# Side-chain requirements of an antibody Fv against the Enterocin A immunity protein

The site on the Enterocin A immunity protein poses a mixed chemical problem. Its helices and an adjoining loop place acidic and basic side chains beside aromatic and aliphatic ones, so a binder must cover nonpolar surface while supplying partners for the polar groups it removes from water.

Target sequence: MEKKIINVDEDTIHKIISELKEIQDLTPDDAIKFRINNLLSIIEKLSSKNESDSIEEIIYKKMKESVSRNPELNVKLYMLYRSLSDGRISEEKAKEMYETYVQMYPYDTLIY

Starting Fv sequence: VH: QVQLQESGPGLVKPSETLSLTCTVSGFSLDFAELHWVRQAPGKGLEWLGVIVPVIYTEYNTPFTSRLTISVDTSKNQFSLKLSSVTAADTAVYYCARKSFRSKYHWGQGTLVTVSS VL: EIVLTQSPDFQSVTPKEKVTITCRASQSVGKSLHWYQQKPDQSPKLLIKHASTLASGIPSRFSGSGSGTDFTLTINSLEAEDAATYYCQQTLTDQYTFGQGTKLEIK

The two are predicted to dock like this:
């Protein structure tokens, strides 16, 4: 069977995830909850296994993760994300800066 | 699917404040780049400013004394206020959200006319 | 302020011909230069990012080139649906600016 590659808009994927989570919250049936978890896992793997995550995607995910737990890193990553997205720096330079920032601002080094 | 819709009065009197709201559906406003751009009739695009909630706000320099961009994350809305308007502020106003991988999602635009 | 000057302001073109639009920046913007298409009564649409990278879903007849101060948008075989106004935009600084636009009409 021929393998087809389908291009799907990122916002469409997020909408599907949101709808599945909403359905999961509305049902008391554990069998249905289990099926929804399996679908969410498949979709999550598809979005994260789009081959090599670009450095832009890596920065974006870390930026969202760091918002409450590491605010200094979060601000640095946002500015880096924006610079890369605007074309101000290369992907190679962005990777170097990303690795530097993560080392400079490790998790749980600050009083929140 | 992400959708943006501008709303507000289509007619504003000179010297008053132009006020528009952009309602976003299908996406949270947290950590989004939220832009306002306008276009006078028959003219080109003019960037007005950007807000990233909690993080950052920047206005186009000529507008810094008159422009305020704000966000209400509980309503999933962001807004534009432009004070002391003149006929030169007559334009179609667009809101836009910069998505992952630099794809912009644009509203349909709303015409605001400044006239007596 | 970084001023972007497009050339020409207007162009009337026969279908299937090659079209070239230029954008000159008042100072270097590196590769922080993007091209937008705006059809009548529509919002702008991103065509090219970072001077030369084709945006998702854009036909391959569109291409961009240049770096620094001189940039070119090329449409290799114009289609009727390409009748629109084209804008360059710089994002090197936080003070984003657009070119004045280039309107393409079909003969």
């Amino acid at each position: 069977m021929e393998k087809k590659i389908i291009n799907v808009d990122e916002d469409t994927i997020h909408k599907i995830i949101s709808e599945l989570k909403e359905i999961q919250d509305l049902t008391p049936d554990d069998a249905i909850k289990f099926r929804i978890n399996n679908l969410l896992s498949i979709i999550e793997k598809l979005s994260s296994k789009n081959e090599s995550d670009s450095i832009e995607e890596i920065i974006y995910k870390k930026m969202k993760e760091s918002v409450s737990r590491n605010p200094e890193l979060n601000v640095k990553l946002y500015m880096l994300y924006r610079s890369l997205s605007d074309g101000r720096i290369s992907e190679e330079k962005a990777k170097e800066m990303y690795e530097t920032y993560v080392q400079m601002y490790p998790y749980d080094t600050l009083i929140y | 699917q992400v959708q943006l819709q501008e709303s507000g009065p289509g007619l504003v009197k000179p010297s008053e404040t132009l006020s528009l709201t952009c309602t976003v559906s299908g996406f949270s406003l947290d950590f989004a780049e939220l832009h306002w751009v306008r276009q006078a009739p028959g003219k080109g695009l003019e960037w007005l400013g950007v807000i990233v909630p909690v993080i950052y706000t920047e206005y186009n320099t000529p507008f810094t004394s008159r422009l305020t961009i704000s966000v209400d994350t509980s309503k999933n809305q962001f807004s534009l206020k432009l004070s002391s308007v003149t006929a030169a502020d007559t334009a179609v106003y667009y809101c836009a959200r910069k998505s992952f991988r630099s794809k912009y999602h644009w509203g349909q635009g709303t015409l605001v006319t400044v006239s007596s | 302020e970084i001023v972007l000057t497009q050339s020409p302001d207007f162009q009337s073109v026969t279908p299937k011909e090659k079209v070239t639009i230029t954008c000159r920046a008042s100072q270097s913007v590196g590769k922080s230069l993007h091209w937008y298409q705006q059809k009548p009564d529509q919002s702008p649409k991103l065509l090219i990012k970072h001077a030369s990278t084709l945006a998702s879903g854009i036909p391959s007849r569109f291409s961009g080139s240049g770096s620094g101060t001189d940039f070119t948008l090329t449409i290799n075989s114009l289609e009727a649906e390409d009748a629109a106004t084209y804008y360059c935009q710089q994002t090197l600084t936080d003070q984003y600016t657009f070119g004045q636009g280039t309107k393409l009409e079909i003969k």

All structures and effects on binding described here come from computed models of the complex, not from measurement. Numbering runs sequentially along each chain rather than by an antibody scheme. Binder residues are labelled heavy or light, and unlabelled residues belong to the target. Each variant is made from, and compared with, the best design so far, initially the starting Fv.

## The light-chain loops and heavy CDR3

The light Ser32Thr + light Tyr96Ile variant shows greatly reduced predicted binding. In the starting design, light Ser32 hydrogen-bonds to the backbone of target Asp86, Gly87 and Arg88, and light Tyr96 hydrogen-bonds to Asp86. Threonine may crowd that backbone, and isoleucine has no hydroxyl to offer, but the variant cannot be placed reliably on the target, so its contacts are unknown.

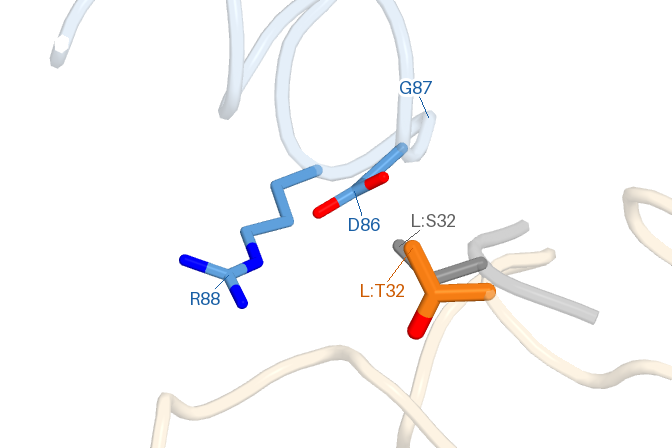
Light Ser32Thr beside target Asp86, Gly87 and Arg88, with the old side chain in gray, the new one in orange and target residues in blue. Throughout, dashed lines are the polar contacts of just the one model drawn; only those that persist from model to model count as bonds in the text.

The model suggests that heavy Phe100Ile + light Tyr96Phe leaves affinity far lower than before. One change removes a ring that rests against Glu57 and Tyr60, and the other removes the hydroxyl directed at Asp86. No dependable binding geometry emerges, and either loss could be responsible.

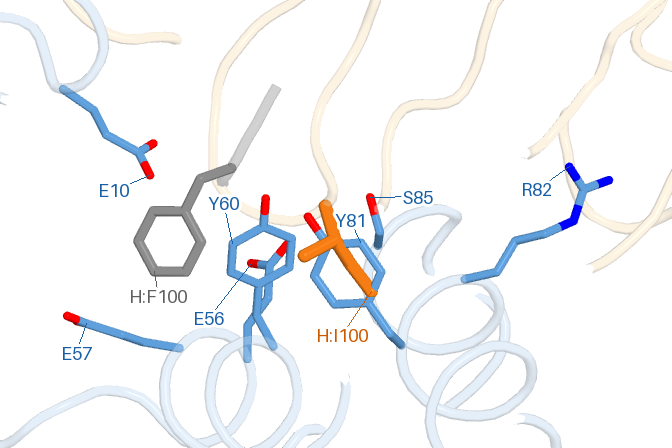
Heavy Phe100Ile near target Glu56, Glu57, Tyr60 and Tyr81, with the variant overlaid on the earlier pose.

The light Leu92Tyr + light Tyr96Trp variant's predicted affinity decreases. Light Leu92 bonds to Arg88 through its backbone, which tyrosine could in principle also do. Tryptophan, however, is unlikely to put a donor where light Tyr96 meets Asp86. The modelled complex is too uncertain to confirm this.

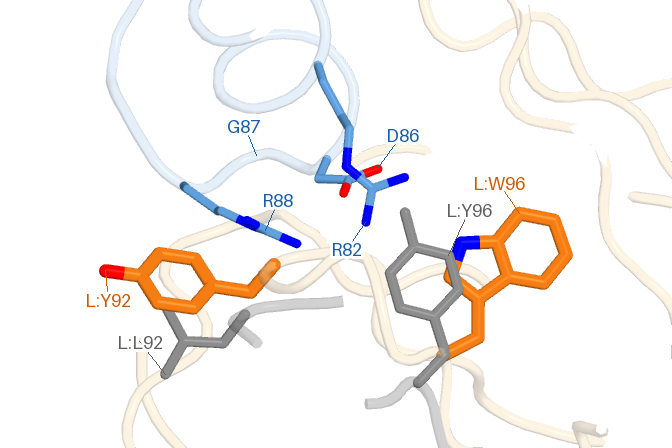
Light Leu92Tyr + light Tyr96Trp, overlaid on the earlier pose, near target Arg82, Asp86, Gly87 and Arg88.

Light Leu92Glu + light Gln95Pro appears to impair modelled binding severely. Light Gln95 has no persistent target contact, but proline restricts the backbone and could distort the loop that bonds to Arg88. Glutamate also adds charge near light Asp94. Without a trustworthy pose, both explanations remain tentative.

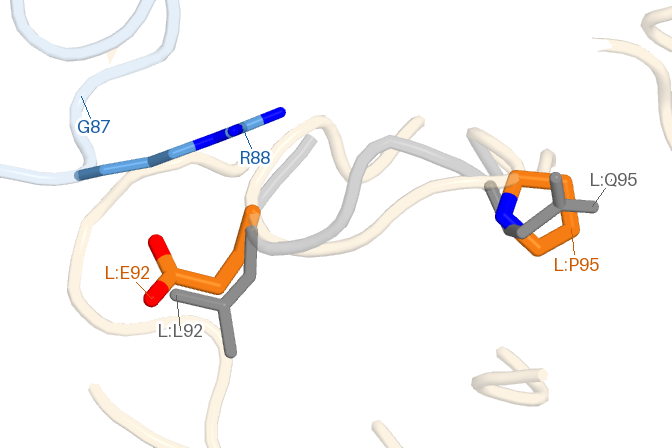
Light Leu92Glu + light Gln95Pro, overlaid on the earlier pose, beside target Gly87 and Arg88.

## The helical face and its charged border

The heavy Phe31Asn + heavy Ile55Leu variant shows greatly improved predicted binding and becomes the best design so far. Heavy Phe31 lay against Val67; heavy Asn31 instead meets Met63, while heavy Asp30 takes over at Val67. Heavy Leu55 keeps the contact with Tyr78 and adds Val75. A closer fit along the helices may outweigh the loss of the salt bridge from heavy Glu33 to Arg82, though neither change can be credited alone.

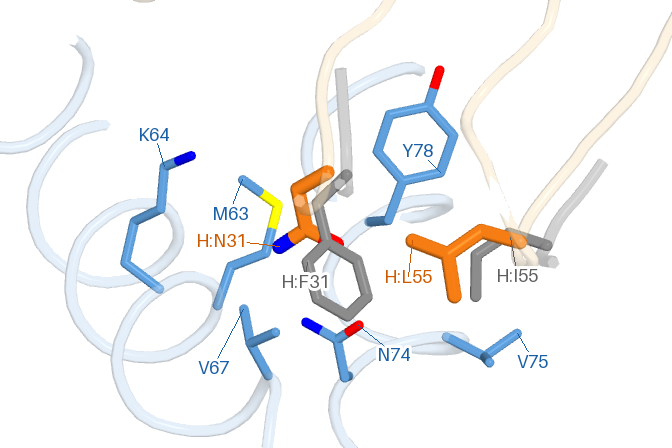
Heavy Phe31Asn + heavy Ile55Leu near target Met63, Val67, Val75 and Tyr78, with the old binder overlaid on the new pose.

The model suggests that heavy Ser99Met + light His34Lys leaves affinity lower than before. Heavy Ser99 only grazes Tyr81, whereas methionine reaches Asp25, and light Tyr96 gains a hydrogen bond to Arg88. Light Lys34, like the histidine, scarcely meets Asp86. These contacts do not explain the decline.

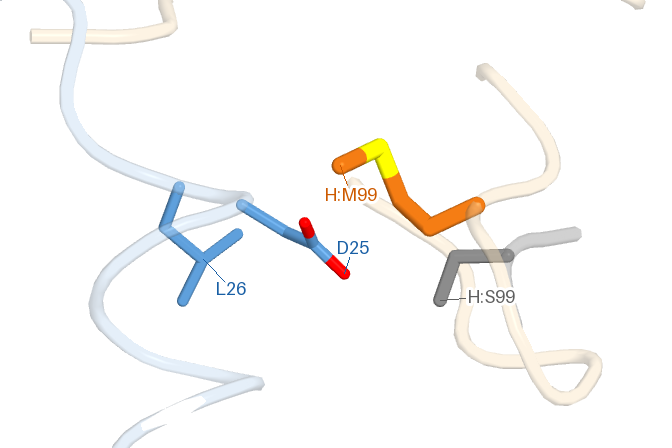
Heavy Ser99Met beside target Asp25 and Leu26.

Computed affinity falls sharply for the heavy Asp30Gly + light Asp94Ile variant, which has no reliable pose. Glycine removes the side chain lying against Val67, and isoleucine removes a carboxylate that bridges Arg82 and Arg88. Depriving both arginines of this counter-charge is plausibly costly.

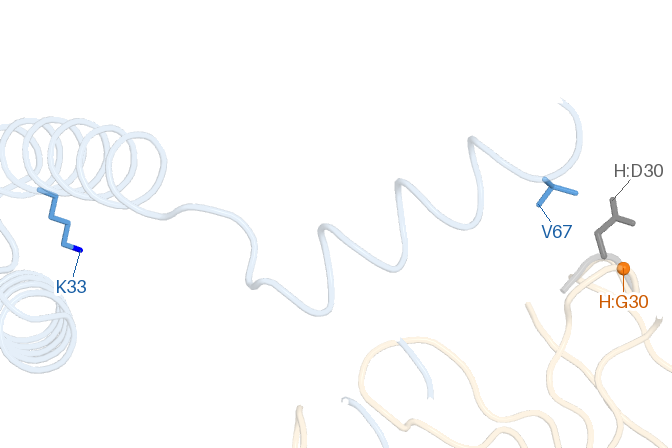
Heavy Asp30Gly with target Lys33 and Val67.

## Heavy CDR3 and the neighbouring loops

Heavy Lys98Glu + heavy Arg101Gly appears to weaken predicted binding greatly. Heavy Lys98 hydrogen-bonds to Ser85 and forms a salt bridge with Asp86, while heavy Arg101 pairs with Glu57. The changes strip these positive charges and introduce an acid that probably repels Asp86, although the new arrangement is unresolved.

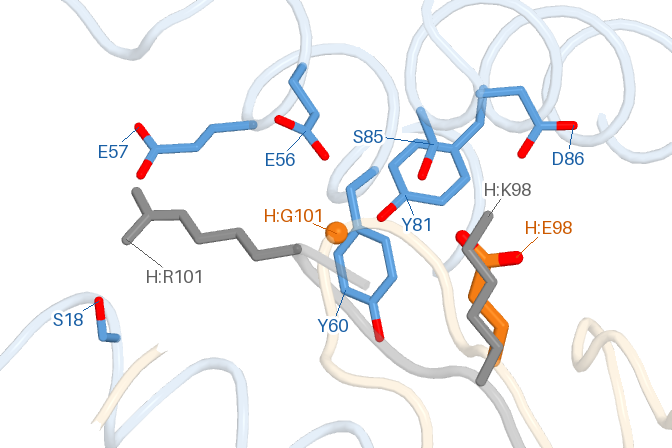
Heavy Lys98Glu + heavy Arg101Gly, overlaid on the earlier pose, near target Glu57, Tyr81, Ser85 and Asp86.

The heavy Ser99Gly + heavy Ser102Asn variant shows improved modelled binding, and both changes are carried forward. Heavy Ser102 only brushes Ser85 in the preceding design, but the longer asparagine rests against it and hydrogen-bonds to its backbone. Heavy Gly99 stays at the margin of Tyr81, as the serine did. The amide offers the more visible explanation, but glycine may also help the loop settle.

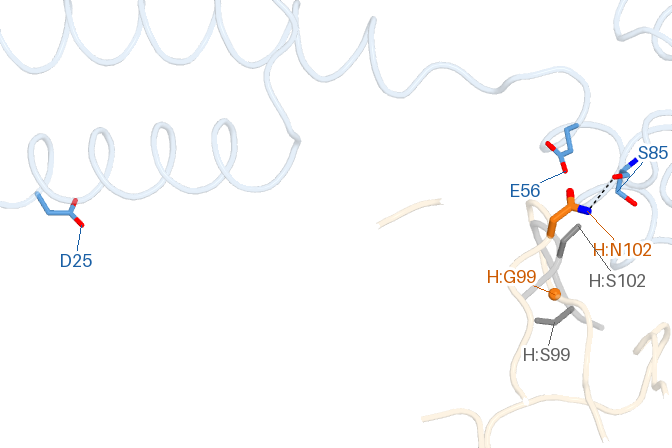
Heavy Ser99Gly + heavy Ser102Asn with target Asp25, Glu56 and Ser85.

The model suggests that heavy Lys98Arg + light Leu92Val leaves affinity about where it was, so the pair is not adopted. Arginine preserves the salt bridge to Asp86 without the lysine's hydrogen bond to Ser85, and light Val92 retains the backbone bond to Arg88. Charge thus seems to be the main need at the first position, and backbone placement at the second.

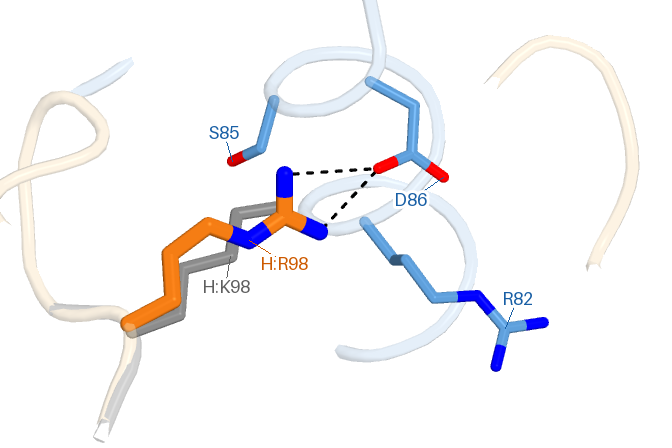
Heavy Lys98Arg near target Arg82, Ser85 and Asp86, with the old binder overlaid on the new pose.

The heavy Leu55Ile + light Ala55Leu variant's predicted affinity increases, making it the best design so far. Heavy position 55 returns to its starting isoleucine, which covers Val75 and Tyr78 as leucine did. Light position 55 makes no lasting target contact with either side chain. The contacts leave the gain unexplained.

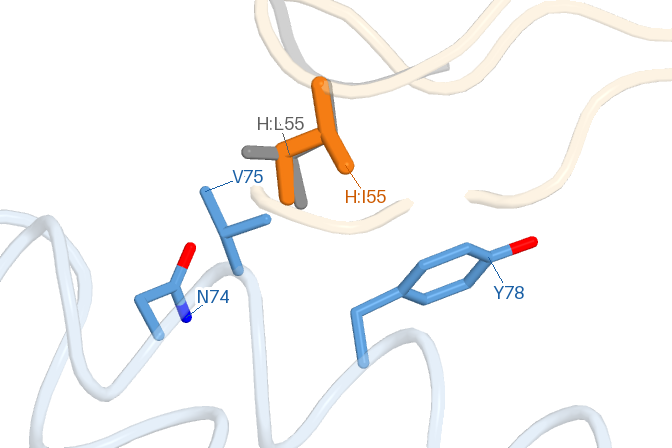
Heavy Leu55Ile beside target Asn74, Val75 and Tyr78.

## Around target Arg82 and Arg88

Light Ser32Ile + light Asp94Met appears to impair computed binding severely. Light Ile32 leans on Gly87 and Arg88 where serine hydrogen-bonded to the backbone, and light Met94 merely rests on Arg82 where aspartate paired with both arginines. Light Thr91 also loses its hold on Asp86, and light His50 shifts its packing from Ser85 to Asp86. Nonpolar contact seems a poor substitute for this polar network.

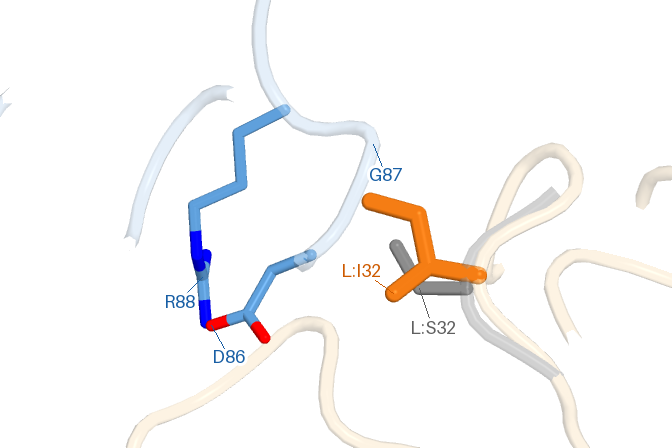
Light Ser32Ile beside target Asp86, Gly87 and Arg88, with the old binder overlaid on the new pose.

The heavy Lys98Asn + light Asp94Glu variant shows greatly reduced predicted binding. The short, neutral asparagine gives up the bonds to Ser85 and Asp86, and heavy Asn102 loses its bond to the Ser85 backbone. Light Glu94 keeps its charge yet only skims Arg82 and Arg88, suggesting that those salt bridges also depend on side-chain length.

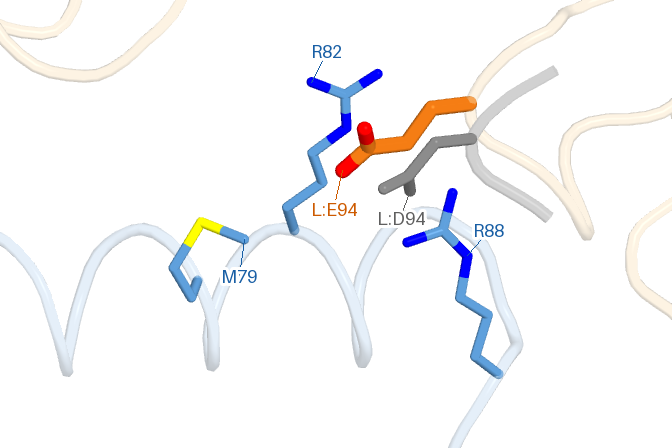
Light Asp94Glu with target Met79, Arg82 and Arg88.

## From target Tyr60 to Asp86

The model suggests that heavy Phe100Thr + light Tyr96Trp leaves affinity much lower than before. In the best design so far, heavy Phe100 sits among Glu56, Glu57, Tyr60 and Tyr81, a surface that threonine is probably too small to cover. Tryptophan meanwhile replaces the phenol that touches and hydrogen-bonds to Asp86. The variant finds no convincing orientation on the target.

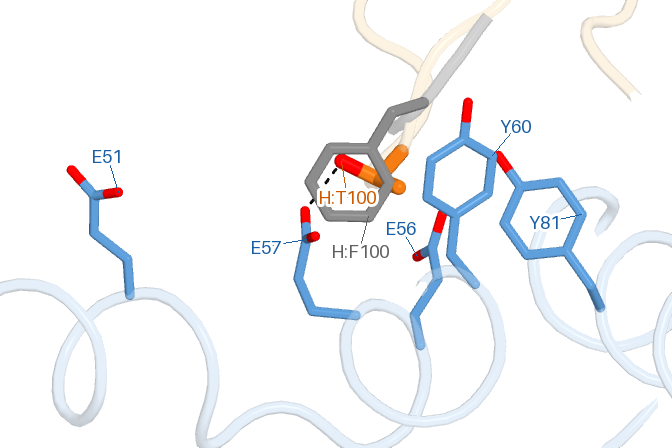
Heavy Phe100Thr among target Glu51, Glu56, Glu57, Tyr60 and Tyr81.

The heavy Asn31Leu + heavy Lys98Pro variant's computed affinity drops steeply. Heavy Asn31 contacts Met63 and hydrogen-bonds to Asn74, whereas leucine only grazes Asn74 and Tyr78. Proline abandons Ser85 and Asp86. Heavy Asp30 loses its backbone bond to Lys64 and heavy Phe100 leaves Tyr81, implying a wider shift. New contacts from heavy Arg101 to Glu56 and from light His50 to the Leu84 backbone apparently do not compensate.

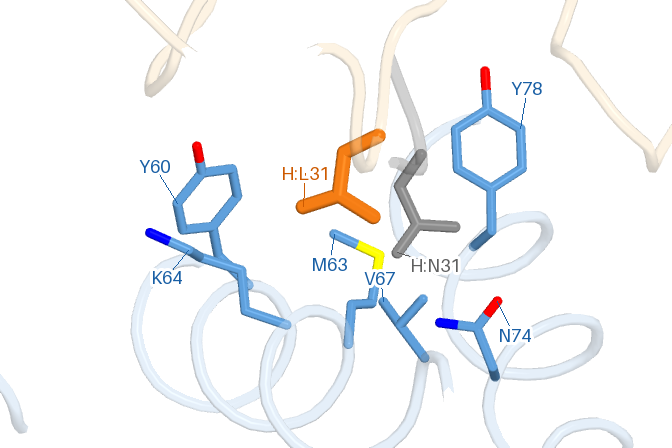
Heavy Asn31Leu near target Met63, Lys64, Asn74 and Tyr78.

Heavy Asn102Tyr + light His34Asn appears to weaken modelled binding. Tyrosine still lies against Ser85 but trades the bond to its backbone for one to Asp86, while light Asn34 loses the histidine's faint contact with Asp86. Light Ser32 no longer bonds to the Arg88 backbone, and light His50 loses its packing against Ser85, perhaps because the larger ring displaces nearby groups.

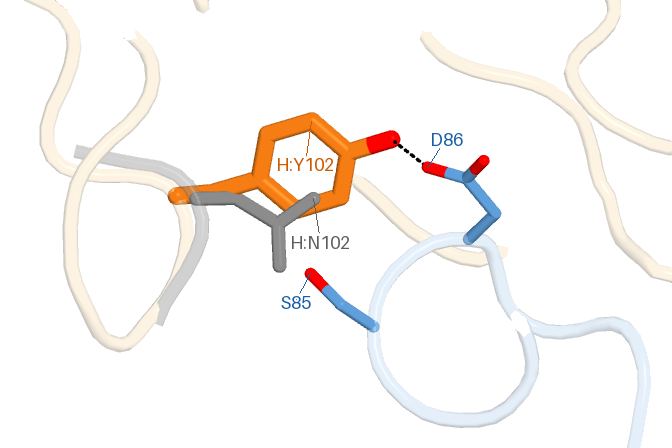
Heavy Asn102Tyr beside target Ser85 and Asp86, with the old binder overlaid on the new pose.

The heavy Asn31Phe + heavy Lys98Glu variant shows greatly reduced predicted binding and cannot be positioned with confidence. Phenylalanine cannot supply the amide's hydrogen bond to Asn74, and glutamate reverses the charge facing Asp86. The starting design accommodates heavy Phe31, which makes the reversal the likelier cause, although it is not tested alone.

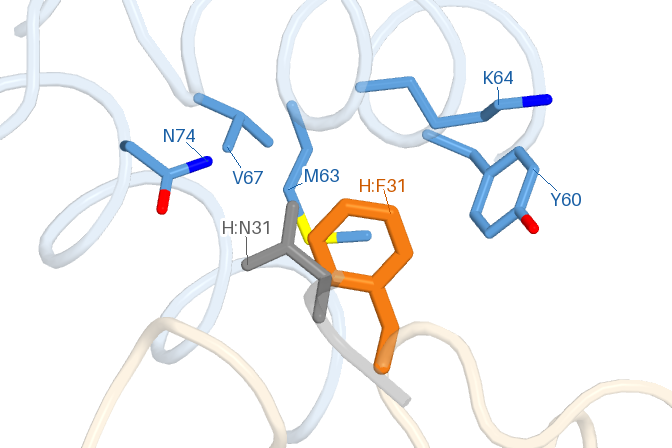
Heavy Asn31Phe near target Met63, Val67 and Asn74.

## The interface as a whole

The best design overall differs from the start by heavy Phe31Asn + heavy Ser99Gly + heavy Ser102Asn + light Ala55Leu. Its predicted binding is far better than that of the starting Fv, and its interface is modelled with confidence.

Final Fv sequence: VH: QVQLQESGPGLVKPSETLSLTCTVSGFSLDNAELHWVRQAPGKGLEWLGVIVPVIYTEYNTPFTSRLTISVDTSKNQFSLKLSSVTAADTAVYYCARKGFRNKYHWGQGTLVTVSS VL: EIVLTQSPDFQSVTPKEKVTITCRASQSVGKSLHWYQQKPDQSPKLLIKHASTLLSGIPSRFSGSGSGTDFTLTINSLEAEDAATYYCQQTLTDQYTFGQGTKLEIK

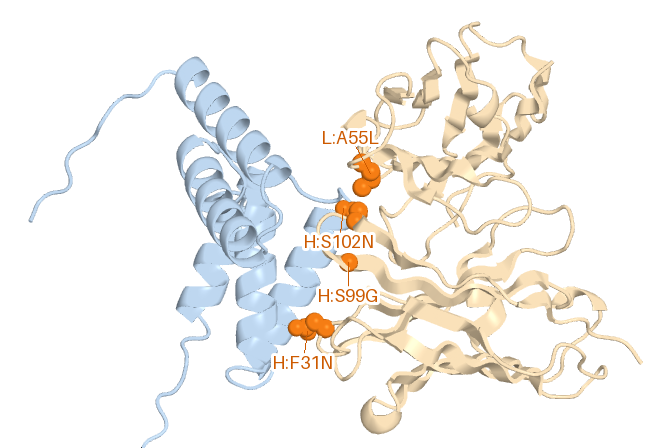
The final complex, with the target in pale blue, the binder in pale orange and side chains that differ from the start as orange spheres.

Because the changes come in pairs, preferences at single positions are inferences. Around target Arg82 to Arg88, the predictions favor a closely fitted polar network. It calls for lysine or arginine at heavy 98 and tyrosine at light 96 to engage Asp86, and aspartate at light 94 to pair with both arginines. Compact polar residues, light Ser32 and heavy Asn102, suit the exposed target backbone, while the main chain of light 91 to 93 holds Arg88.

Along the helices, the predictions favor an aromatic ring at heavy 100 against Tyr60 and Tyr81, and a branched aliphatic residue at heavy 55 against Val75 and Tyr78, alongside heavy Val52 and heavy Tyr56. Near Met63 and Asn74, the best-ranked designs carry a small amide at heavy 31.

The models disfavor variants that remove or reverse the charge at heavy 98, replace light Tyr96, lengthen or neutralize light Asp94, lose the ring at heavy 100, enlarge light Ser32 or put a bulky ring at heavy 102. They favor a binder that keeps its nonpolar side chains on the helical face and meets the helix end and adjoining loop with matched charges and well-placed hydrogen bonds.